The starting design is an antibody Fv modelled against NADH dehydrogenase [ubiquinone] 1 alpha subcomplex assembly factor 3 from Glomeromycetes. Its VH and VL loops rest mainly on a helical stretch of the target and reach the strands and loops on either side.

Target sequence: MASAFHNMFDDSATRSVTLVKQIRDDGFLLSSNVRLFGPVILLNGDVFLWDVPQNSKLSDEWNVDFMKIFEVIVPKPELLIVGTGKSIVPIAPKIRQYIHKLGMQIEILDTKNASSTFNVLTEEGRRVAAALLPLKPTSARTGKAL

Starting design: VH: QVQLQESGPGLVKPSETLSLTCTVSGFSDSIYGDHWVRQAPGKGLEWLGVIILDDNTHYNTPFTSRLTISVDTSKNQFSLKLSSVTAADTAVYYCARRQGRRGLHWGQGTLVTVSS VL: EIVLTQSPDFQSVTPKEKVTITCRASQSKYQIFHWYQQKPDQSPKLLIKRATELASGIPSRFSGSGSGTDFTLTINSLEAEDAATYYCQQSYGGPITFGQGTKLEIK

The predicted pose of the binder on its target:
Amino acid sequence: MASAFHNMFDDSATRSVTLVKQIRDDGFLLSSNVRLFGPVILLNGDVFLWDVPQNSKLSDEWNVDFMKIFEVIVPKPELLIVGTGKSIVPIAPKIRQYIHKLGMQIEILDTKNASSTFNVLTEEGRRVAAALLPLKPTSARTGKAL
Amino acid sequence: QVQLQESGPGLVKPSETLSLTCTVSGFSDSIYGDHWVRQAPGKGLEWLGVIILDDNTHYNTPFTSRLTISVDTSKNQFSLKLSSVTAADTAVYYCARRQGRRGLHWGQGTLVTVSS
Amino acid sequence: EIVLTQSPDFQSVTPKEKVTITCRASQSKYQIFHWYQQKPDQSPKLLIKRATELASGIPSRFSGSGSGTDFTLTINSLEAEDAATYYCQQSYGGPITFGQGTKLEIK
């Protein structure tokens, strides 16, 4: 028998992939009608809160530790799509190198384009993950503006 | 099942705006993308653009200055406006909605002629 | 921007023969690749999805292959009803691109 996680998703004939339904200033509304505040990771049909820096200098603030979930997850997605908020913001090259070492590719987009790309590729049957910042910095822990 | 139908004027004068509406009947989620594609007489398919999540648009490069795609969720419709048309814009215009893993579900197409 | 180039543009084919149509992408990304069939005065019809998977209701004489930048549609025993124009299509996220088309006629 697969893990308890697998059994939870296999118990529903109508269980669907989790997609982005709406992008809000402070978070996301998912296709399951779940509303989340702050940054999120969409991965293997699940959603995770993602407690990361959200300022305009992501290249200085992000390190590989914020990407460690991709080291342990099975199966690995073939592509990670990163949404950096309302505009594209560069990330540190060491993060690209880390993701590539895991056998994955990475694309950096603003959050609207990242969300729509994630939705379409997921529905085409590609194994993709999304790591999305909200349009305005918002704590994943409290739901409050930062 | 899901059906898409294009509607709008079949004749448009040069320099004016071509305006079409696609009405979607049956249940279908619009979160995967609503597309416009055209086909000039005797020519191939040309993708014009897509709208996703009601307001995220992507337009084919030649059309970025002239094309607007919008959605009216209350009427289950999405629309095309193409400004400053010329005879080169004469084509059959198709609307299409991405329907999950089944790819695009196409309308029947409507011929729009640009002529004085 | 990804450009799709099909070959040939046109082919006149004897029934029962094998037909091969190729599509080359200008670069390889994580794009999804489809084949469409279009008969005169009709909307395009999905033929092959994700490069290799037959769409529902498509006869087994059609097959797709390829990866990266080079993709092939094969019709193993051409029927008269297969006279049509064939388009390859890629998508990456929302945007899509079509090949220029390949018209097949029956001799």
């Amino acid at each position: 028998m697969a893990s308890a996680f697998h059994n939870m998703f296999d118990d529903s004939a109508t269980r669907s992939v989790t997609l982005v339904k709406q992008i809000r200033d402070d978070g996301f509304l998912l296709s399951s009608n779940v509303r989340l505040f702050g940054p999120v990771i969409l991965l293997n049909g699940d959603v995770f809160l993602w407690d990361v820096p959200q300022n305009s200098k992501l290249s200085d603030e992000w390190n590989v530790d914020f990407m460690k979930i991709f080291e342990v997850i099975v199966p690995k997605p073939e592509l990670l799509i990163v949404g950096t908020g309302k505009s594209i913001v560069p990330i540190a090259p060491k993060i690209r190198q880390y993701i590539h070492k895991l056998g994955m590719q990475i694309e950096i987009l603003d959050t609207k384009n990242a969300s729509s790309t994630f939705n379409v590729l997921t529905e085409e049957g590609r194994r993709v993950a999304a790591a999305l910042l909200p349009l305005k910095p918002t704590s994943a822990r409290t739901g409050k503006a930062l | 099942q899901v059906q898409l139908q294009e509607s709008g004027p079949g004749l448009v004068k040069p320099s004016e705006t071509l305006s079409l509406t696609c009405t979607v009947s049956g249940f279908s989620d619009s979160i995967y993308g609503d597309h416009w594609v055209r086909q000039a007489p005797g020519k191939g398919l040309e993708w014009l653009g897509v709208i996703i999540l009601d307001d995220n648009t992507h337009y084919n490069t030649p059309f970025t200055s002239r094309l607007t795609i919008s959605v009216d969720t209350s009427k289950n419709q999405f629309s095309l406006k193409l400004s400053s048309v010329t005879a080169a814009d004469t084509a059959v215009y198709y609307c299409a909605r991405r329907q999950g893993r089944r790819g695009l579900h196409w309308g029947q197409g409507t011929l729009v002629t640009v002529s004085s | 921007e990804i450009v799709l180039t099909q070959s040939p543009d046109f082919q006149s084919v004897t029934p029962k023969e094998k037909v091969t149509i190729t599509c080359r992408a200008s670069q390889s990304k994580y794009q999804i690749f489809h084949w469409y069939q279009q008969k005169p005065d009709q909307s395009p019809k999905l033929l092959i999805k994700r490069a290799t998977e037959l769409a529902s209701g498509i006869p087994s004489r059609f097959s797709g292959s390829g990866s990266g930048t080079d993709f092939t549609l094969t019709i193993n025993s051409l029927e008269a009803e297969d006279a049509a124009t064939y388009y390859c299509q890629q998508s990456y996220g929302g945007p899509i691109t079509f090949g220029q088309g390949t018209k097949l006629e029956i001799k």

Residues are numbered sequentially along each chain, not by an antibody scheme. Binder residues carry VH or VL, and unprefixed residues belong to the target. CDR-H2 sits by K112, N113 and S116, and CDR-H1 spans L19 and E123. CDR-H3, CDR-L1 and CDR-L2 gather around the acidic E124, while CDR-L3 touches L121.

Nothing here is measured: the structures are predicted, and each change is judged by how the model rates the interface. Each variant is compared with its parent sequence, the best design up to that point.

## Variant 1: VH Y32F and VH R98E

VH Y32 lies against L19 and hydrogen-bonds to E123, while VH R98 touches E123 and forms a salt bridge with E124. The variant is a poorer predicted binder, and the model cannot place it reliably. Removing the tyrosine hydroxyl and bringing a negative charge toward two glutamates could both contribute.

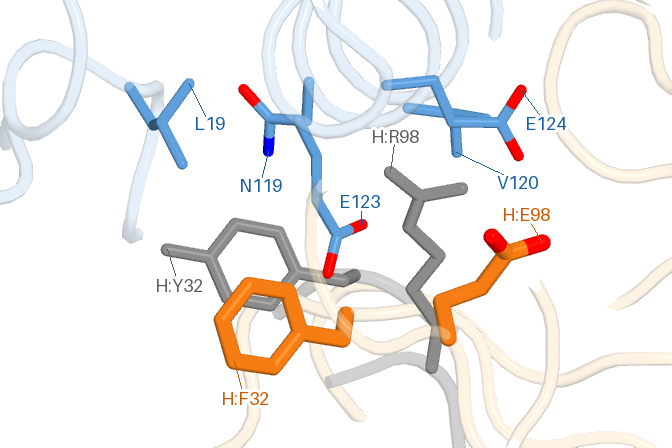
VH Y32F and VH R98E near L19, E123 and E124, with old side chains gray, new ones orange and target residues blue. In every panel, a dashed line is a polar contact in that particular model; a bond that most other predictions lack is treated as absent in the text.

## Variant 2: VL Y30L and VL Y92R

VL Y30 rests on E78, L79 and Q105, with a backbone hydrogen bond to R126, and VL Y92 covers L121. This pair underperforms badly in silico. No dependable pose emerges, so lost aromatic packing around the two target leucines is only a possible explanation.

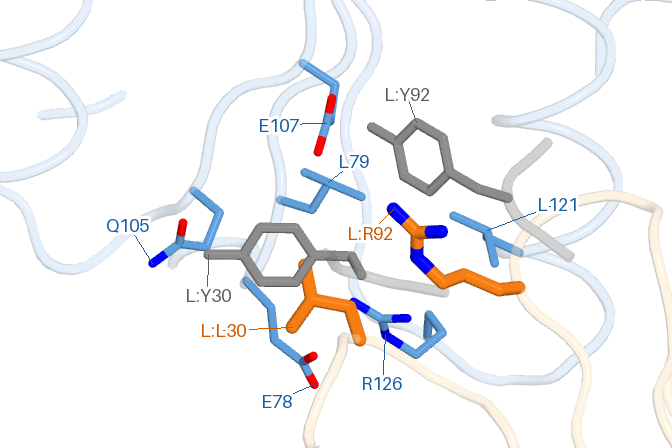
VL Y30L and VL Y92R with E78, L79, L121 and R126.

## Variant 3: VH I31L and VL Y92F

VH I31 contacts L19, and VL Y92 contacts L121. The modelled interface rates about the same, and neither change is kept. The leucine meets K21, while the phenylalanine lies among L79, E107, T117 and L121, suggesting that the VL Y92 hydroxyl is dispensable.

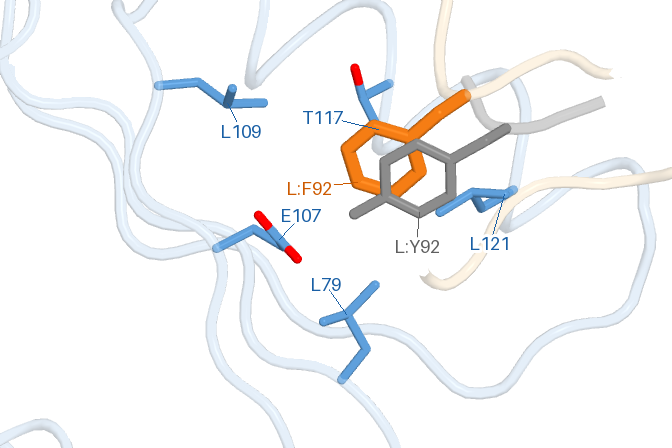
VL Y92F among L79, E107, T117 and L121.

## Variant 4: VH L53I and VL R50M

VH L53 sits against K21 and S116, and VL R50 hydrogen-bonds to the E124 backbone. Together the changes are expected to hurt, and the pose becomes uncertain. Isoleucine branches closer to the backbone and may fit less well, while methionine cannot donate the arginine's hydrogen bond.

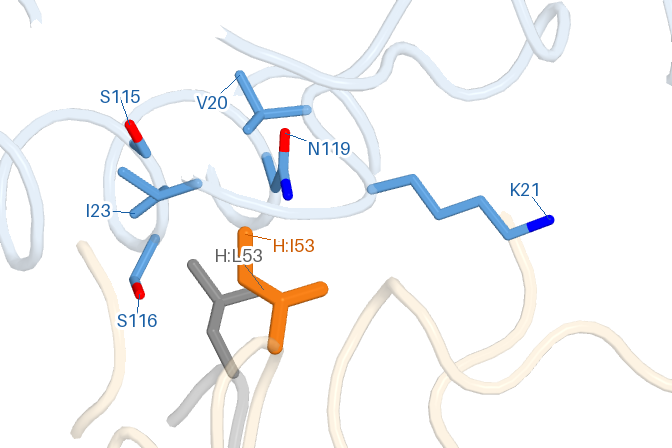
VH L53I near V20, K21, I23 and S116.

## Variant 5: VH R98Y and VH R101V

VH R98 pairs with E124, whereas VH R101 only grazes E123. The result is inferior by the score, with no trustworthy placement. Taking two positive charges away from an acidic patch is a plausible cause.

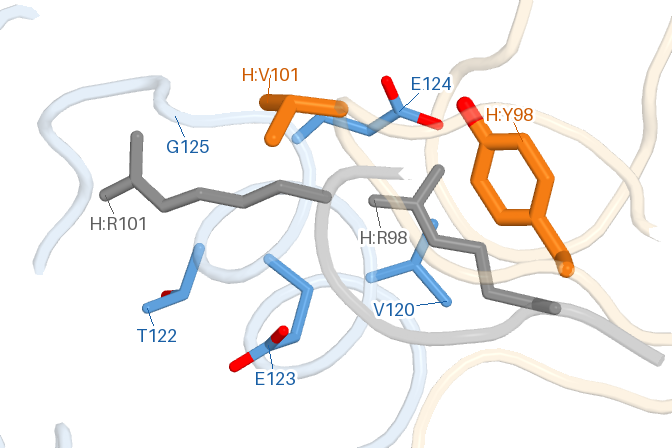
VH R98Y and VH R101V laid onto the parent's pose, near V120, E123 and E124.

## Variant 6: VH Y32L and VH L53F

VH Y32 touches L19 and bonds to E123, and VH L53 lies between K21 and S116. The modelled interface improves greatly, and this becomes the parent sequence.

VH L32 gives up the hydrogen bond but nestles against N119, V120 and E123. VH F53 spreads across V20, K21, I23, S115 and S116, apparently filling the space between strand and helix. Elsewhere, VH R101 gains a hydrogen bond to the E123 backbone and VL Y92 reaches T117, while VH N56 loses its bond to S116. Closer shape matching probably outweighs the lost bonds, though the credit cannot be divided between the changes.

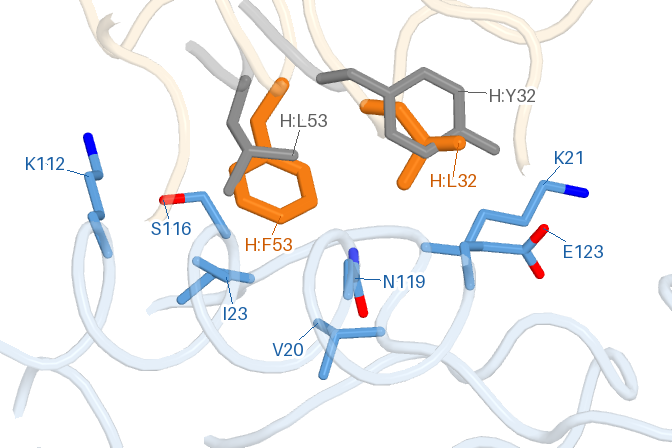
VH L53F and VH Y32L with V20, K21, I23, S116, N119 and E123.

## Variant 7: VH D55Y and VL S56T

VH D55 forms a salt bridge with K112, and VL S56 has no lasting contact. The variant underperforms in silico. The tyrosine leans on K112 and hydrogen-bonds to the I23 backbone, while the threonine stays out of the interface. A bulky neutral ring may be a poor exchange for the charge pair.

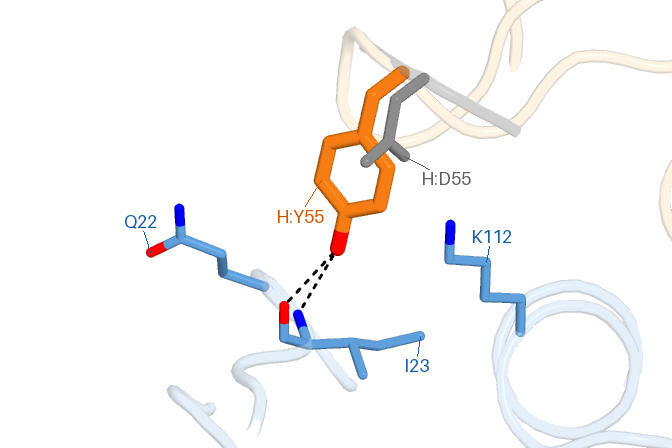
VH D55Y beside Q22, I23 and K112.

## Variant 8: VH I31V and VL Y30I

In the current parent sequence, VH I31 touches L19 and K21, and VL Y30 touches E78 and L79. Shrinking both gives a poorer predicted binder. Neither replacement holds a consistent contact, probably because both are too short.

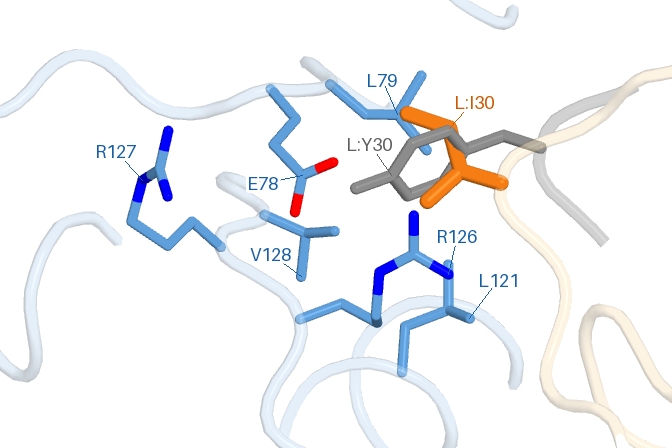
VL Y30I near E78, L79, L121 and R126.

## Variant 9: VL Y30R and VL Y92L

VL Y30 lies on E78 and L79, and VL Y92 on L79, T117 and L121. The modelled interface deteriorates sharply. The arginine finds no stable partner, the leucine merely brushes E124, and VL Q31 loses its backbone bond to R126. This side of the interface seems to loosen when both rings go.

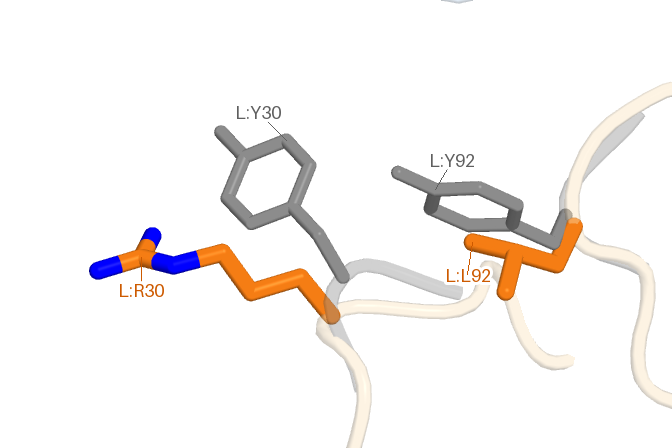
VL Y30R and VL Y92L, with the old binder laid onto the new pose and no target residue close enough to draw.

## Variant 10: VH H58N and VH R101L

VH H58 hydrogen-bonds to N113, and VH R101 to the E123 backbone. By the score, the variant is inferior. The asparagine preserves the N113 bond, but the leucine only rests against E123 and E124. Losing the arginine's charge and hydrogen bond is the likelier cost.

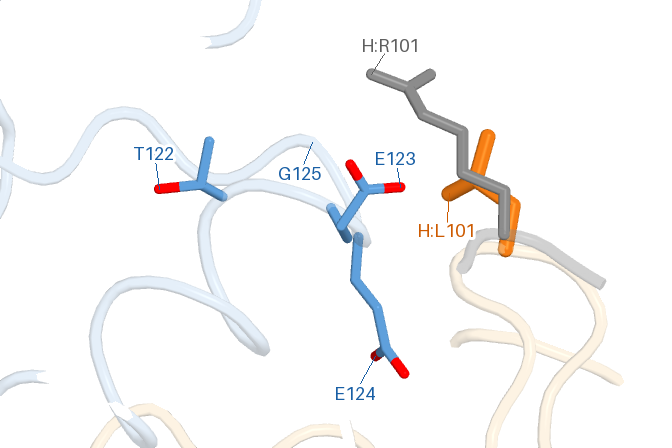
VH R101L beside T122, E123 and E124.

## Variant 11: VH L32I and VH F53S

VH L32 contacts N119, V120 and E123, while VH F53 spans from V20, K21 and I23 to S115 and S116. These changes are expected to hurt. The isoleucine misses V120, and the serine scarcely reaches K21. VH H58 and VH R101 gain contacts, but polar links to K112, N113 and R126 disappear, suggesting that the hydrophobic pair helps seat the whole Fv.

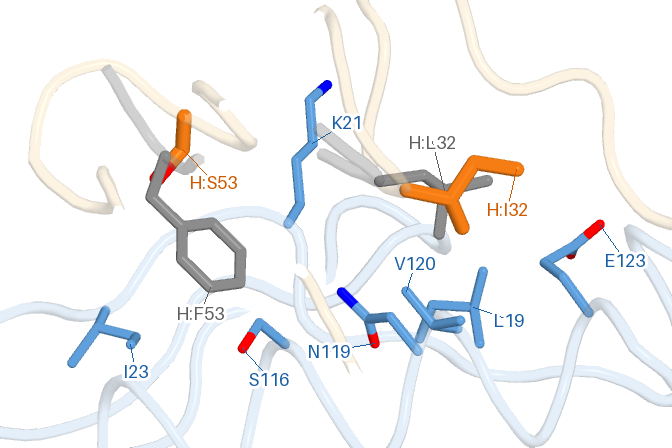
VH F53S and VH L32I with K21, I23, S116, V120 and E123.

## Variant 12: VH D55S and VL R50Y

VH D55 pairs with K112, and VL R50 now rests against E124. The variant roughly ties in silico, so the parent sequence stays. The serine loses K112, and the tyrosine keeps E124. As the pose shifts, VH F53 leaves I23, S115 and S116, while VH H58 meets K112 and N113 and VH R101 bonds to the E124 backbone. These gains may offset the losses.

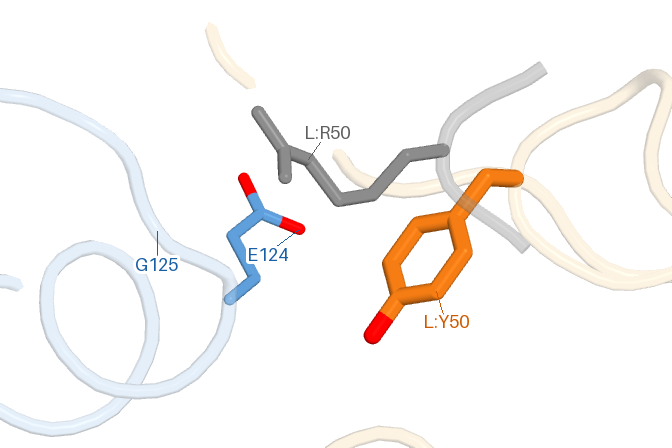
VL R50Y next to E124 and G125.

## Variant 13: VL Y30N and VL Q31S

VL Y30 covers E78 and L79, and VL Q31 makes a backbone hydrogen bond to R126. A poorer predicted binder results. Yet the serine keeps that bond, and the asparagine touches L79 and adds hydrogen bonds to R126. The contacts give no clear explanation, though polar bonds may not replace a ring's broad surface.

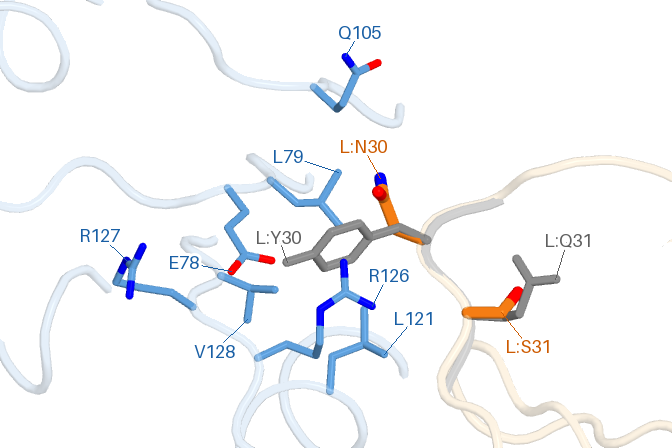
VL Y30N and VL Q31S near E78, L79 and R126.

## Variant 14: VH D55Q and VH R101Y

VH D55 holds K112 by charge, and VH R101 bonds to the E123 backbone. The combination is far inferior by the score. The glutamine hardly meets K112, and the tyrosine lies on E123 and E124 without the hydrogen bond. VH F53 also slips off S115 and S116, and VH N56 loses its bond to N113. Removing charges at both ends of the helical stretch may unseat VH.

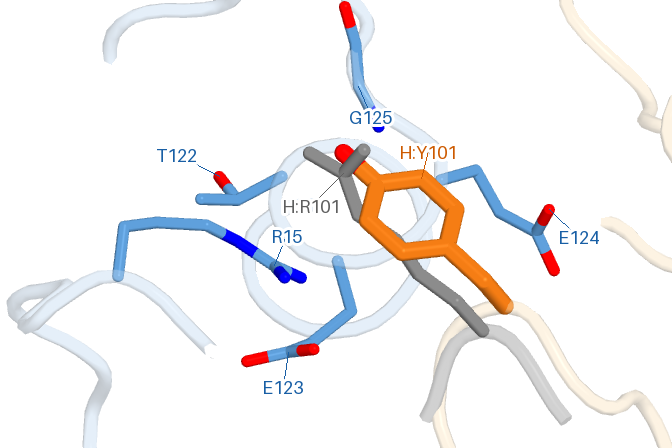
VH R101Y with R15, E123 and E124.

## Variant 15: VL S91T and VL Y92V

VL S91 makes no regular contact, while VL Y92 sits on L79, T117 and L121. This variant outperforms the parent sequence in silico and replaces it. The threonine only skims V120, and the valine T117. However, VL Y30 leaves E78 and gains E107, T117 and L121. The smaller valine may free room for that ring, which was absent in variants 2 and 9.

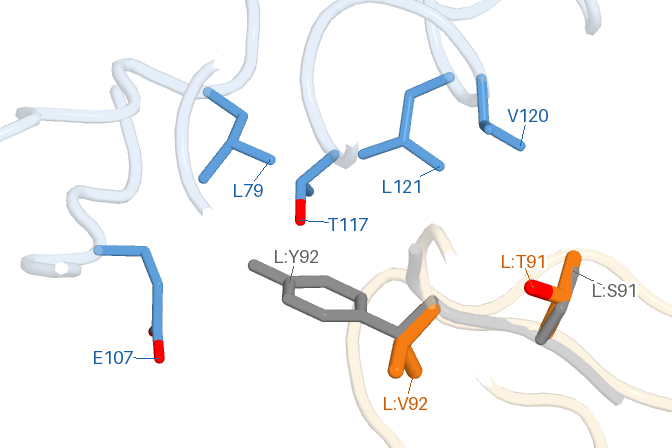
VL Y92V and VL S91T near L79, T117, V120 and L121.

## Variant 16: VH I52V and VH N56Y

VH I52 touches S116, while VH N56 touches K112 and hydrogen-bonds to N113. The variant is a better predicted binder, and both changes are kept. The valine retains S116, and the tyrosine lies along K112 and N113. Its broad face may more than repay the lost hydrogen bonds from VH N56 and VH H58 to N113, although neither change is tested alone.

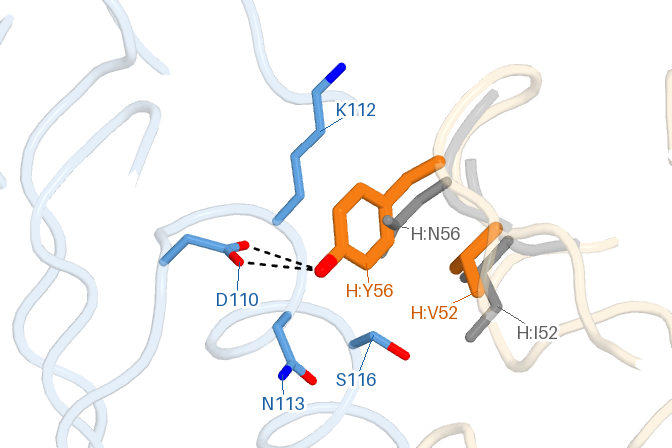
VH N56Y and VH I52V with D110, K112, N113 and S116.

## What the predictions favor

Variant 16 is the best design overall and a far better predicted binder than the start, with a confidently modelled interface. It carries VH Y32L, VH I52V, VH L53F, VH N56Y, VL S91T and VL Y92V.

Final design: VH: QVQLQESGPGLVKPSETLSLTCTVSGFSDSILGDHWVRQAPGKGLEWLGVIVFDDYTHYNTPFTSRLTISVDTSKNQFSLKLSSVTAADTAVYYCARRQGRRGLHWGQGTLVTVSS VL: EIVLTQSPDFQSVTPKEKVTITCRASQSKYQIFHWYQQKPDQSPKLLIKRATELASGIPSRFSGSGSGTDFTLTINSLEAEDAATYYCQQTVGGPITFGQGTKLEIK

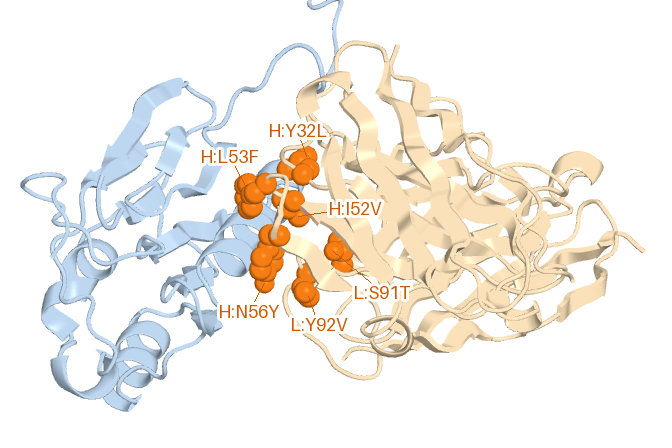
The final complex, with the target pale blue, the binder pale orange and side chains that differ from the start as orange spheres.

Because the changes come in pairs, preferences at single positions remain inferences. The predictions favor a hydrophobic center, with an aromatic VH F53 between strand and helix, VH L32 against N119 and V120, and an aliphatic VH I31 by L19 and K21. Tyrosines flank it: VH Y56 on K112 and N113, and VL Y30 on L79. With VL Y30 present, the compact pair VL T91 and VL V92 suits CDR-L3.

Around this center they favor complementary charge. VH R98 and VL R50 pair with E124, VH R101 bonds to the E123 backbone, and VH D55 pairs with K112. VH D29, never varied, pairs with R15. VH D55 and VL R50 allow some latitude, since serine and tyrosine there are tolerated together.

The predictions argue against replacing VL Y30 or either of those CDR-H3 arginines, placing larger neutral residues at VH 55, and using β-branched residues at VH 32 or small or β-branched ones at VH 53.